The target was a YhcH/YjgK/YiaL family protein from Limosilactobacillus, with the sequence MIITSKDQVDRYKNLSKNLDQALDYIQQTKLEDFVDGESKEVCAGVKYSVFDYQAANGQPGAMFEQHQEWVDIHLIVKGTEQMAVTSKDLVTTTQPYDPDKDCALFVGQPKVVVTLHPGDMLIAFPEDIHQPGIELNDDVIRKAMIKVKVDF

The starting design was a 63-residue minibinder with the sequence VPFDFASIYRRNKRYFAKLKREQKKAPKGSGGYAYYQYYIERYERRLPVLRELAREQARRAAQ

Co-folded model of the target and the binder:
């Protein structure tokens, strides 16, 4: 996993072509220009949606998810989101990997809990078992969820 | 330390109920509605699994 800010993405370039295209788009787009309801395919292998919500995915450990085909970039545009990341040895599988949904589900112990503020981002690679949307407060959060097709 | 699946199951039922309440407030077709729907579907699918884990744990403790 990578926890960074929109202003620092240059440090994480040259890992893959698709990731570089996503990071370039993030760098070139003003944070306030990610507007609620937007959905866009930036290029082959990079797409995103922007949405407003109140965090409702439980307390730390309630539901972790893991993907195989897509990297998640969680970019916070407004509000504050708490996320957790963990490892396979700290969780129990509640749904095996479903290739139609690109998702496996878990319950268990968090290893890292992080609070993301506007401009902060978390990059979850396929190995990262992660829990977004932890119930920290009643803030309305705007998130840009960027999906990056695995090419490494 | 072993998980307390009965407690996990009860908490997850509350989280699921909250997701449904928040979705009812969100405009249909909004990004927030889709966000809540994503998690509602996942909680629906896993709640029976958590219930069975809790029942299995209780049975083993009674032996």
């Amino acid at each position: 996993m990578i926890i960074t800010s929109k202003d620092q993405v240059d440090r994480y370039k040259n890992l893959s072509k698709n990731l570089d295209q996503a990071l370039d788009y993030i760098q070139q787009t003003k944070l306030e220009d990610f507007v609620d309801g937007e959905s866009k395919e930036v290029c082959a292998g990079v797409k995103y949606s922007v949405f407003d919500y109140q965090a409702a995915n439980g307390q730390p450990g309630a539901m972790f998810e893991q993907h195989q085909e897509w990297v998640d970039i969680h970019l916070i545009v407004k509000g504050t989101e708490q996320m957790a990341v963990t490892s396979k040895d700290l969780v129990t599988t509640t749904q095996p990997y479903d290739p139609d949904k690109d998702c496996a589900l878990f319950v268990g112990q968090p290893k890292v809990v992080v609070t993301l503020h506007p401009g902060d981002m978390l990059i979850a690679f396929p190995e990262d078992i992660h829990q977004p949307g932890i119930e920290l407060n009643d803030d309305v959060i705007r998130k840009a969820m960027i999906k990056v097709k695995v090419d490494f | 330390v072993p998980f307390d699946f009965a407690s996990i199951y009860r908490r997850n039922k509350r989280y699921f109920a909250k997701l449904k309440r928040e979705q009812k407030k969100a405009p249909k077709g909004s990004g927030g509605y889709a966000y809540y729907q994503y998690y509602i579907e996942r909680y629906e699918r896993r709640l029976p699994v958590l219930r069975e884990l809790a029942r299995e744990q209780a049975r083993r403790a009674a032996q």

Two binder helices and an N-terminal loop lay across strands and loops of the target. The site included the target's Phe51 and Tyr53, a loop from Gln54 to Met63, the acidic Glu65 and Glu135, and strand residues Thr92, Thr94, Leu105 and Val107. All structures and binding effects were computed, not measured, and may be mistaken.

Round 1 applied Y15T+K18H+E41Q to the starting design, the initial working design. In the binder's first helix, Tyr15 had packed on target Gly58, Gln59 and Ala62, and Lys18 had formed a salt bridge with target Glu135. Glu41, in the second helix, had no steady contact. The combination produced looser predicted binding and was dropped. Thr15 packed on target Asn57, His18 packed on Ala56 and hydrogen-bonded to Glu135, and Gln41 stayed free. Losing the ring or the ion pair may have mattered, but their effects were not separated.

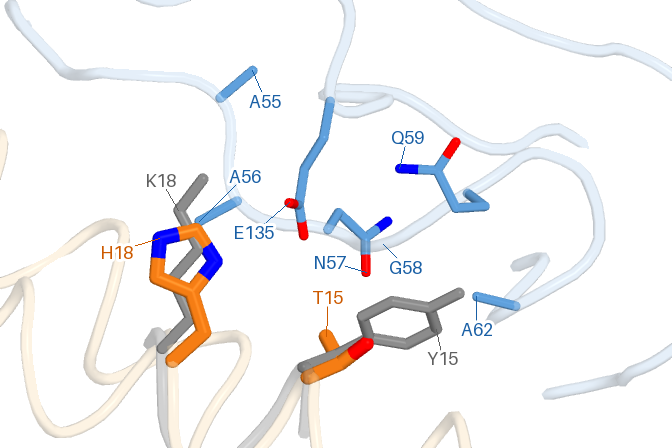
Y15T and K18H near target Ala55 to Gln59, Ala62 and Glu135, with old side chains gray, new ones orange and target residues blue. The close-ups each come from a single predicted structure, whose polar contacts are dashed; the text counts only contacts that most of the models share.

Round 2 tested F3N+G31V+G32F. Phe3, in the binder's N-terminal loop, had rested on target Val91 and Gly108, while Gly31 and Gly32 of the second helix had grazed the target around Phe51. Predicted binding trailed that of the working design, which was retained. The binder took a different pose, with Asn3 hydrogen-bonded to the target backbone at Gln59 and Pro60, and neither Val31 nor Phe32 in steady contact. A polar residue at a greasy patch, or bulk in place of glycine, could have displaced it.

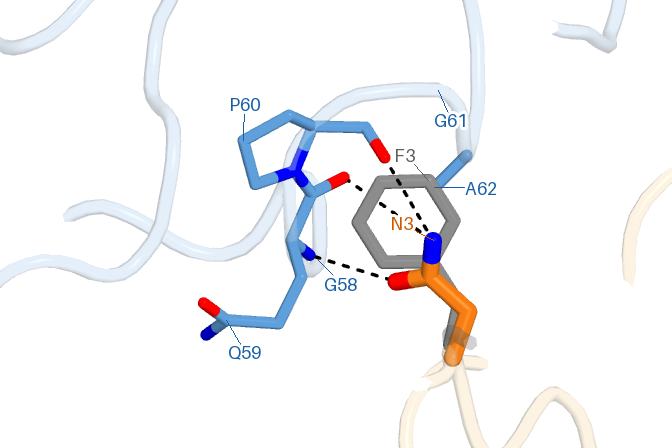
F3N near target Gly58 to Ala62, with the old binder laid onto the new pose.

Round 3 introduced I8L in the first helix, where Ile8 had packed on target Val107. The modeled complex suggested much looser binding, and the substitution was rejected. Leu8 made no steady contact, although binder Leu50 now reached Val107. The two isomers are similarly hydrophobic, so the branching of isoleucine probably fitted this spot better.

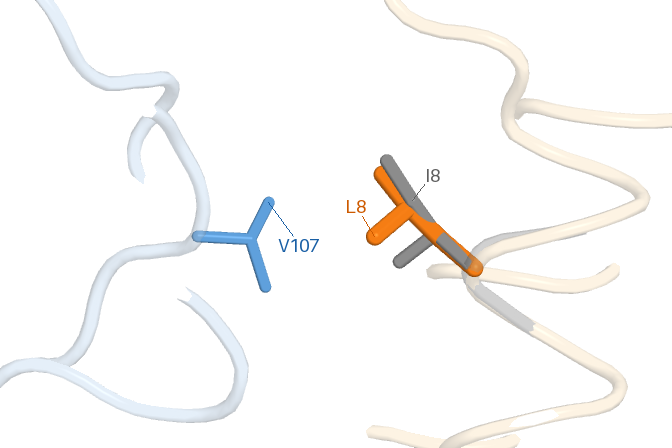
I8L beside target Val107.

Round 4 tested R42L in the second helix, where Arg42 had lain against target Met63 and Leu105. Predicted binding was impaired, and Arg42 stayed. Leu42 packed on target Cys103 and Leu105 but not Met63, and binder Tyr38 lost its hydrogen bond to target Glu65. A purely hydrophobic side chain may have suited this partly polar region poorly.

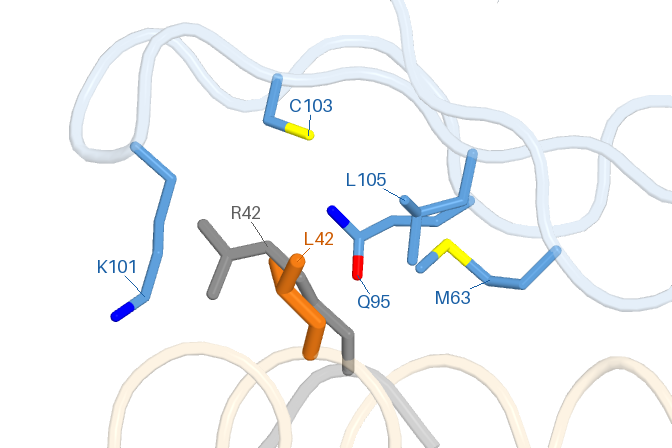
R42L among target Met63, Gln95, Lys101, Cys103 and Leu105.

Round 5 made Y39S, also in the second helix. Tyr39 had packed on target Asn57 and Met63 and hydrogen-bonded to Glu65. The substitution was predicted to be strongly detrimental and was discarded. Ser39 had no steady contact, and binder Tyr38 also released target Glu65, which paired with binder Arg42 instead. Serine probably left a gap that nothing else in this variant made up for.

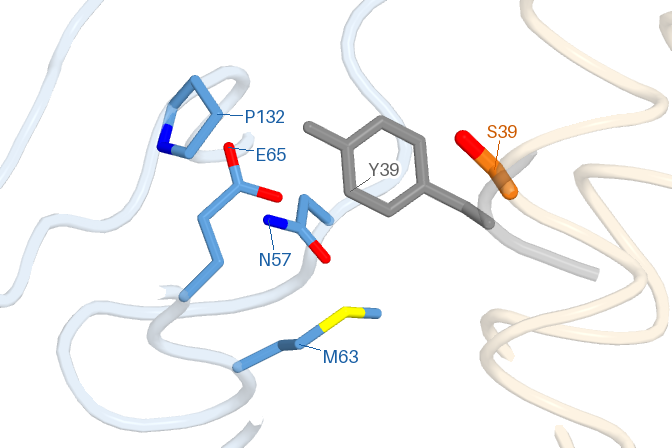
Y39S facing target Asn57, Met63, Glu65 and Pro132.

Round 6 applied Y43F one helical turn further on, where Tyr43 had hydrogen-bonded to target Asn57 and packed on Met63. It produced about equivalent predicted binding and was not adopted. Phe43 kept the Met63 contact without the hydrogen bond, suggesting that the hydroxyl contributed little.

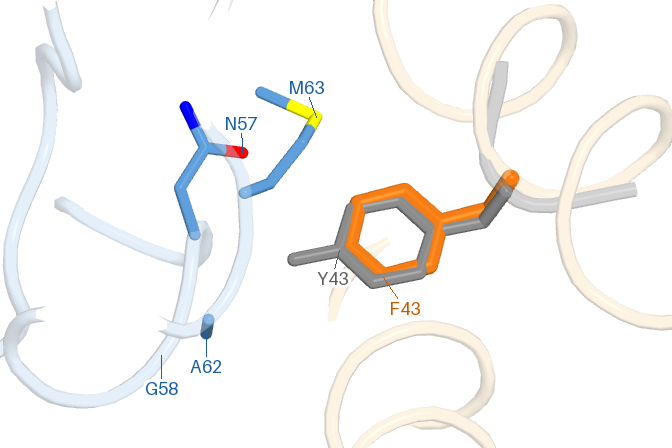
Y43F near target Asn57, Gly58, Ala62 and Met63.

Round 7 tested R42W, again replacing the arginine that lay on target Met63 and Leu105. Predicted binding fell far behind that of the working design, and the variant was dropped. Trp42 spread over target Gln95, Lys101, Cys103 and Leu105, but binder Tyr38 lost target Glu65 and binder Tyr39 lost target Asn57. The bulky indole apparently gained its contacts at the expense of its neighbors.

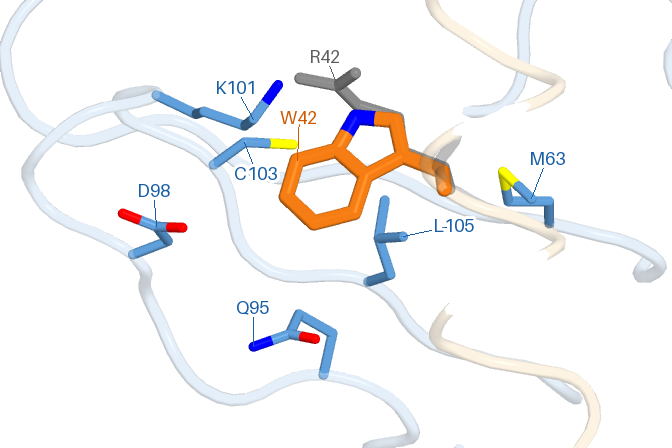
R42W among target Met63, Gln95, Asp98, Lys101, Cys103 and Leu105.

Round 8 combined F3L+F5L+Y39T. Binder Phe3 had touched target Val91 and Gly108, Phe5 in the first helix had touched Thr92, and Tyr39 had engaged Asn57, Met63 and Glu65. The model suggested essentially unchanged binding, and the working design stood. Leu3 packed on target Gly108 and Gln109, Leu5 only brushed Val107, and Thr39 scarcely reached Asn57 and Met63. A ring at position 39 was therefore not indispensable. Threonine's extra methyl or the accompanying leucines may have compensated, but the contacts did not explain the contrast with Y39S.

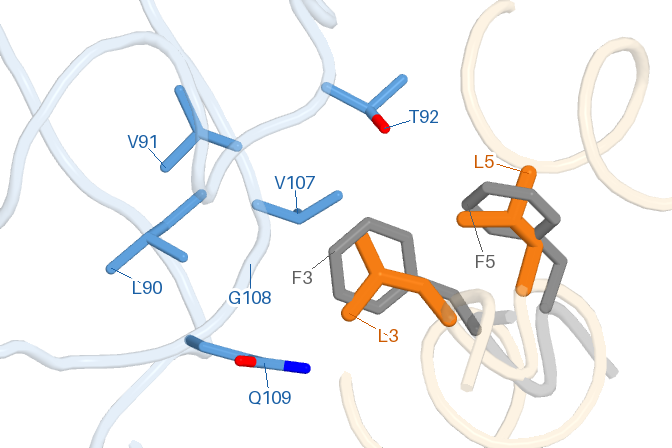
F3L and F5L near target Leu90 to Thr92 and Val107 to Gln109.

Round 9 made V1L at the binder's N-terminus, where Val1 had only skimmed target Gln109. Predicted binding was preserved, and the substitution was not kept. Leu1 had no steady contact, consistent with a position outside the interface proper.

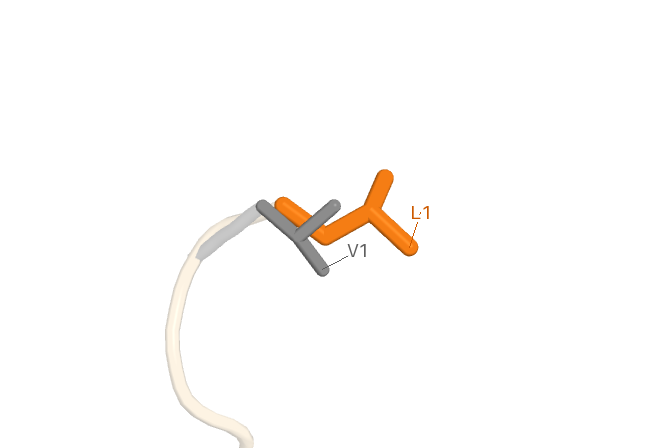
V1L, with no target residue close enough to be drawn.

Round 10 introduced K18Y, replacing the lysine that packed against target Glu135 and formed a salt bridge with it. The substitution was predicted to be highly detrimental and was rejected. The variant could not be placed on the target with confidence, so its contacts were uncertain. Together with round 1, this suggested that a flexible cation suited the acidic partner better than a ring.

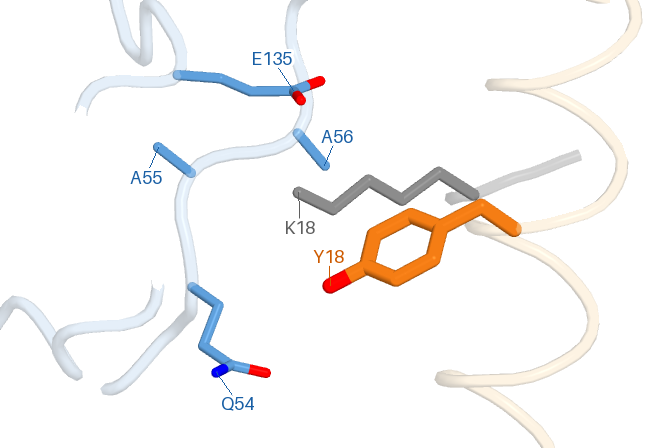
K18Y near target Gln54, Ala55, Ala56 and Glu135.

Round 11 tested L19H in the first helix, where Leu19 had packed on target Ala56. It produced tighter predicted binding, and the variant became the working design. His19 kept that contact while also packing on target Asn57 and hydrogen-bonding to it, and binder Tyr15 shifted from target Gln59 to Asn57. The imidazole probably helped by offering both a packing surface and a polar partner to the loop.

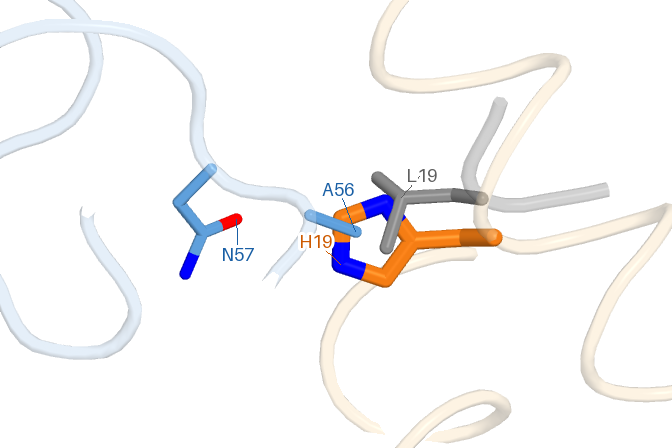
L19H beside target Ala56 and Asn57.

Round 12 applied R46Q in the second helix. Arg46 had hydrogen-bonded to the target backbone at Ala62 and Phe106 and packed on Met63, Thr94 and Leu105. Predicted binding surpassed that of the working design, and the substitution was carried forward. Gln46 retained only the Ala62, Met63 and Thr94 contacts. However, binder Asn12 gained a hydrogen bond to the target's Ala62 backbone, and binder Arg42 regained target Met63, which it had lost with L19H. A shorter, neutral side chain may have been easier to bury and let its neighbors settle.

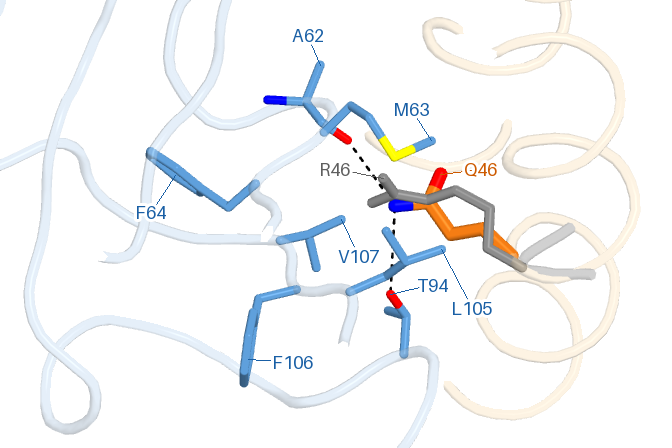
R46Q among target Ala62 to Phe64, Thr94 and Leu105 to Val107.

Round 13 made R11M in the first helix, where Arg11 had packed on target Gln59. The modeled complex suggested no real change in binding, and Arg11 was retained. Met11 hardly touched Gln59, while binder Tyr15 gained a hydrogen bond to that residue's backbone. The arginine contact appeared minor or readily replaced.

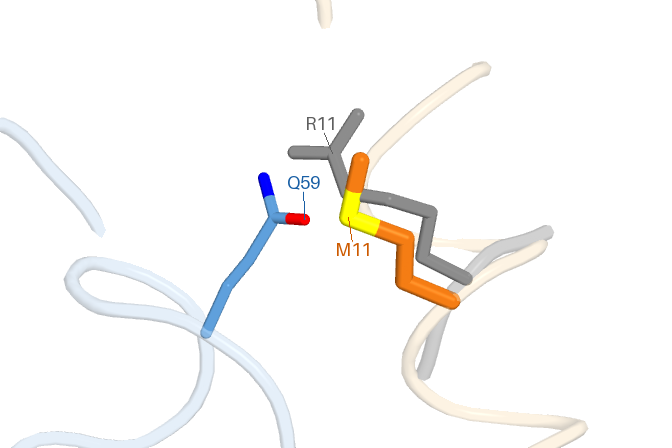
R11M beside target Gln59.

Round 14 tested R42E, reversing the charge of the residue that lay on target Met63 and Leu105. Predicted binding was maintained, and the working design did not change. Glu42 packed on target Leu105 and Glu65, despite sharing the latter's negative charge, and binder Tyr38 kept its bond to Glu65. Flexibility and polarity may have mattered more here than the sign of the charge, although leucine and tryptophan had been tested in an earlier background.

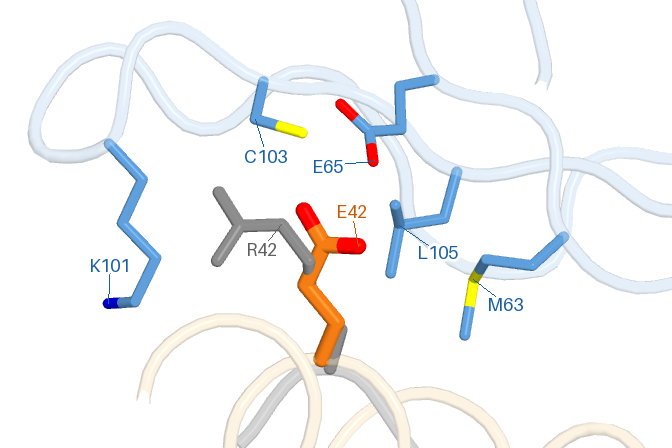
R42E among target Met63, Glu65, Lys101, Cys103 and Leu105.

Round 15 combined R11V+Y38R+Y43V. Binder Arg11 had packed on target Gln59, Tyr38 in the second helix had hydrogen-bonded to Glu65, and Tyr43 had engaged Asn57 and Met63. The set was predicted to be strongly detrimental and was discarded. Val11 still touched target Gln59 and Val43 still touched Met63, but Arg38 only grazed Phe51 and did not pair with Glu65. Since R11M and Y43F had been tolerated, the loss of the rings at 38 and 43 was a plausible cause, though no substitution was isolated.

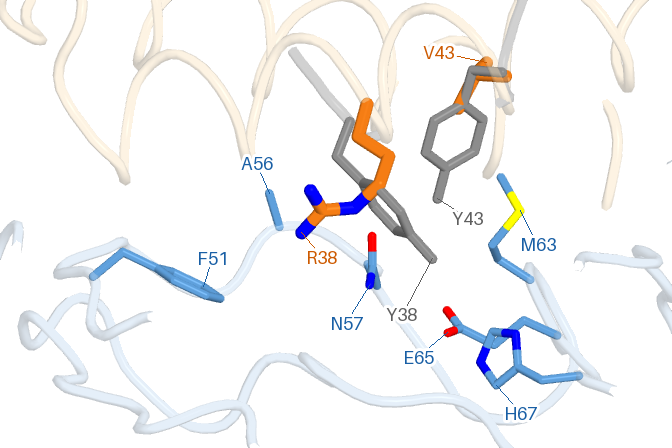
Y43V and Y38R near target Phe51, Ala56, Asn57, Met63, Glu65 and His67.

Round 16 introduced Y35K early in the second helix, where Tyr35 had packed on target Phe51 and Tyr53. It gave comparable predicted binding and was not adopted. Lys35 held only Phe51, while binder Lys18 and His19 gained hydrogen bonds to target Gln54 and the Ala56 backbone, respectively. These gains and lysine's aliphatic stem may have offset the missing ring.

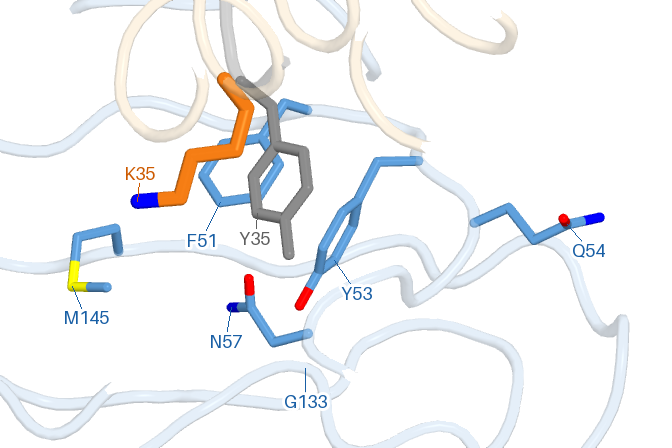
Y35K near target Phe51, Tyr53, Gln54, Asn57, Gly133 and Met145.

Round 17 applied E22L+Y39W+R45I. Glu22 in the first helix had barely reached target Gln54. In the second helix, Tyr39 had engaged target Asn57, Met63 and Glu65, and Arg45 had hydrogen-bonded to Gln95. Predicted binding exceeded that of the working design, and all three substitutions were kept. Leu22 packed on target Gln54, Trp39 covered Asn57, Met63, Glu65 and Pro132, and Ile45 lay against Gln95, Lys101 and Leu105. Broader packing probably outweighed the lost hydrogen bonds, but no single substitution could be credited.

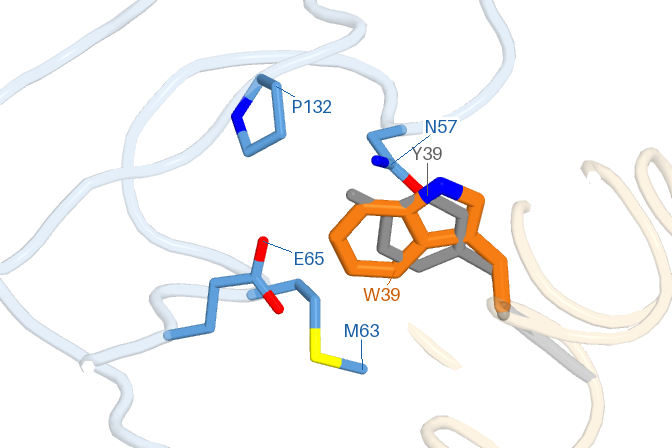
Y39W facing target Asn57, Met63, Glu65 and Pro132.

The best design overall carried L19H+E22L+Y39W+R45I+R46Q. It was predicted to bind far better than the starting design, with a confidently modeled interface. Its sequence was VPFDFASIYRRNKRYFAKHKRLQKKAPKGSGGYAYYQYWIERYEIQLPVLRELAREQARRAAQ

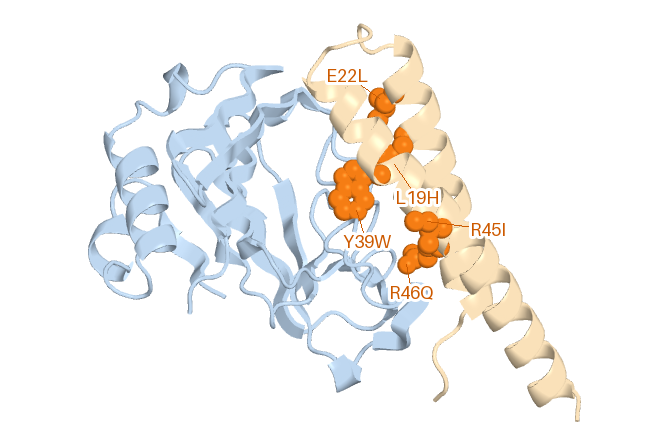
The whole final complex, with the target pale blue, the binder pale orange and side chains that differ from the start as orange spheres.

Taken together, the predictions favored a binder that met the target's Gln54 to Met63 loop with both packing and hydrogen bonds. Histidine at binder position 19 suited target Asn57, and glutamine at 46 suited the Ala62 backbone, Met63 and Thr94. On either side, the models favored isoleucine at 8 against target Val107 and lysine at 18 against Glu135 and, in the final complex, Asp138. Tryptophan at 39 over target Met63 and Pro132 was favored as a set with hydrophobic residues at 22 and 45. Rings at 15, 38 and 43 and glycines at 31 and 32 appeared worth keeping, though the evidence came from combined substitutions. Position 42 accepted a flexible charged residue of either sign, and positions 1, 11 and 35 tolerated the changes tried. The predictions argued against leucine at 8, tyrosine at 18, serine at 39, and leucine or tryptophan at 42, where new contacts came with losses at neighboring positions.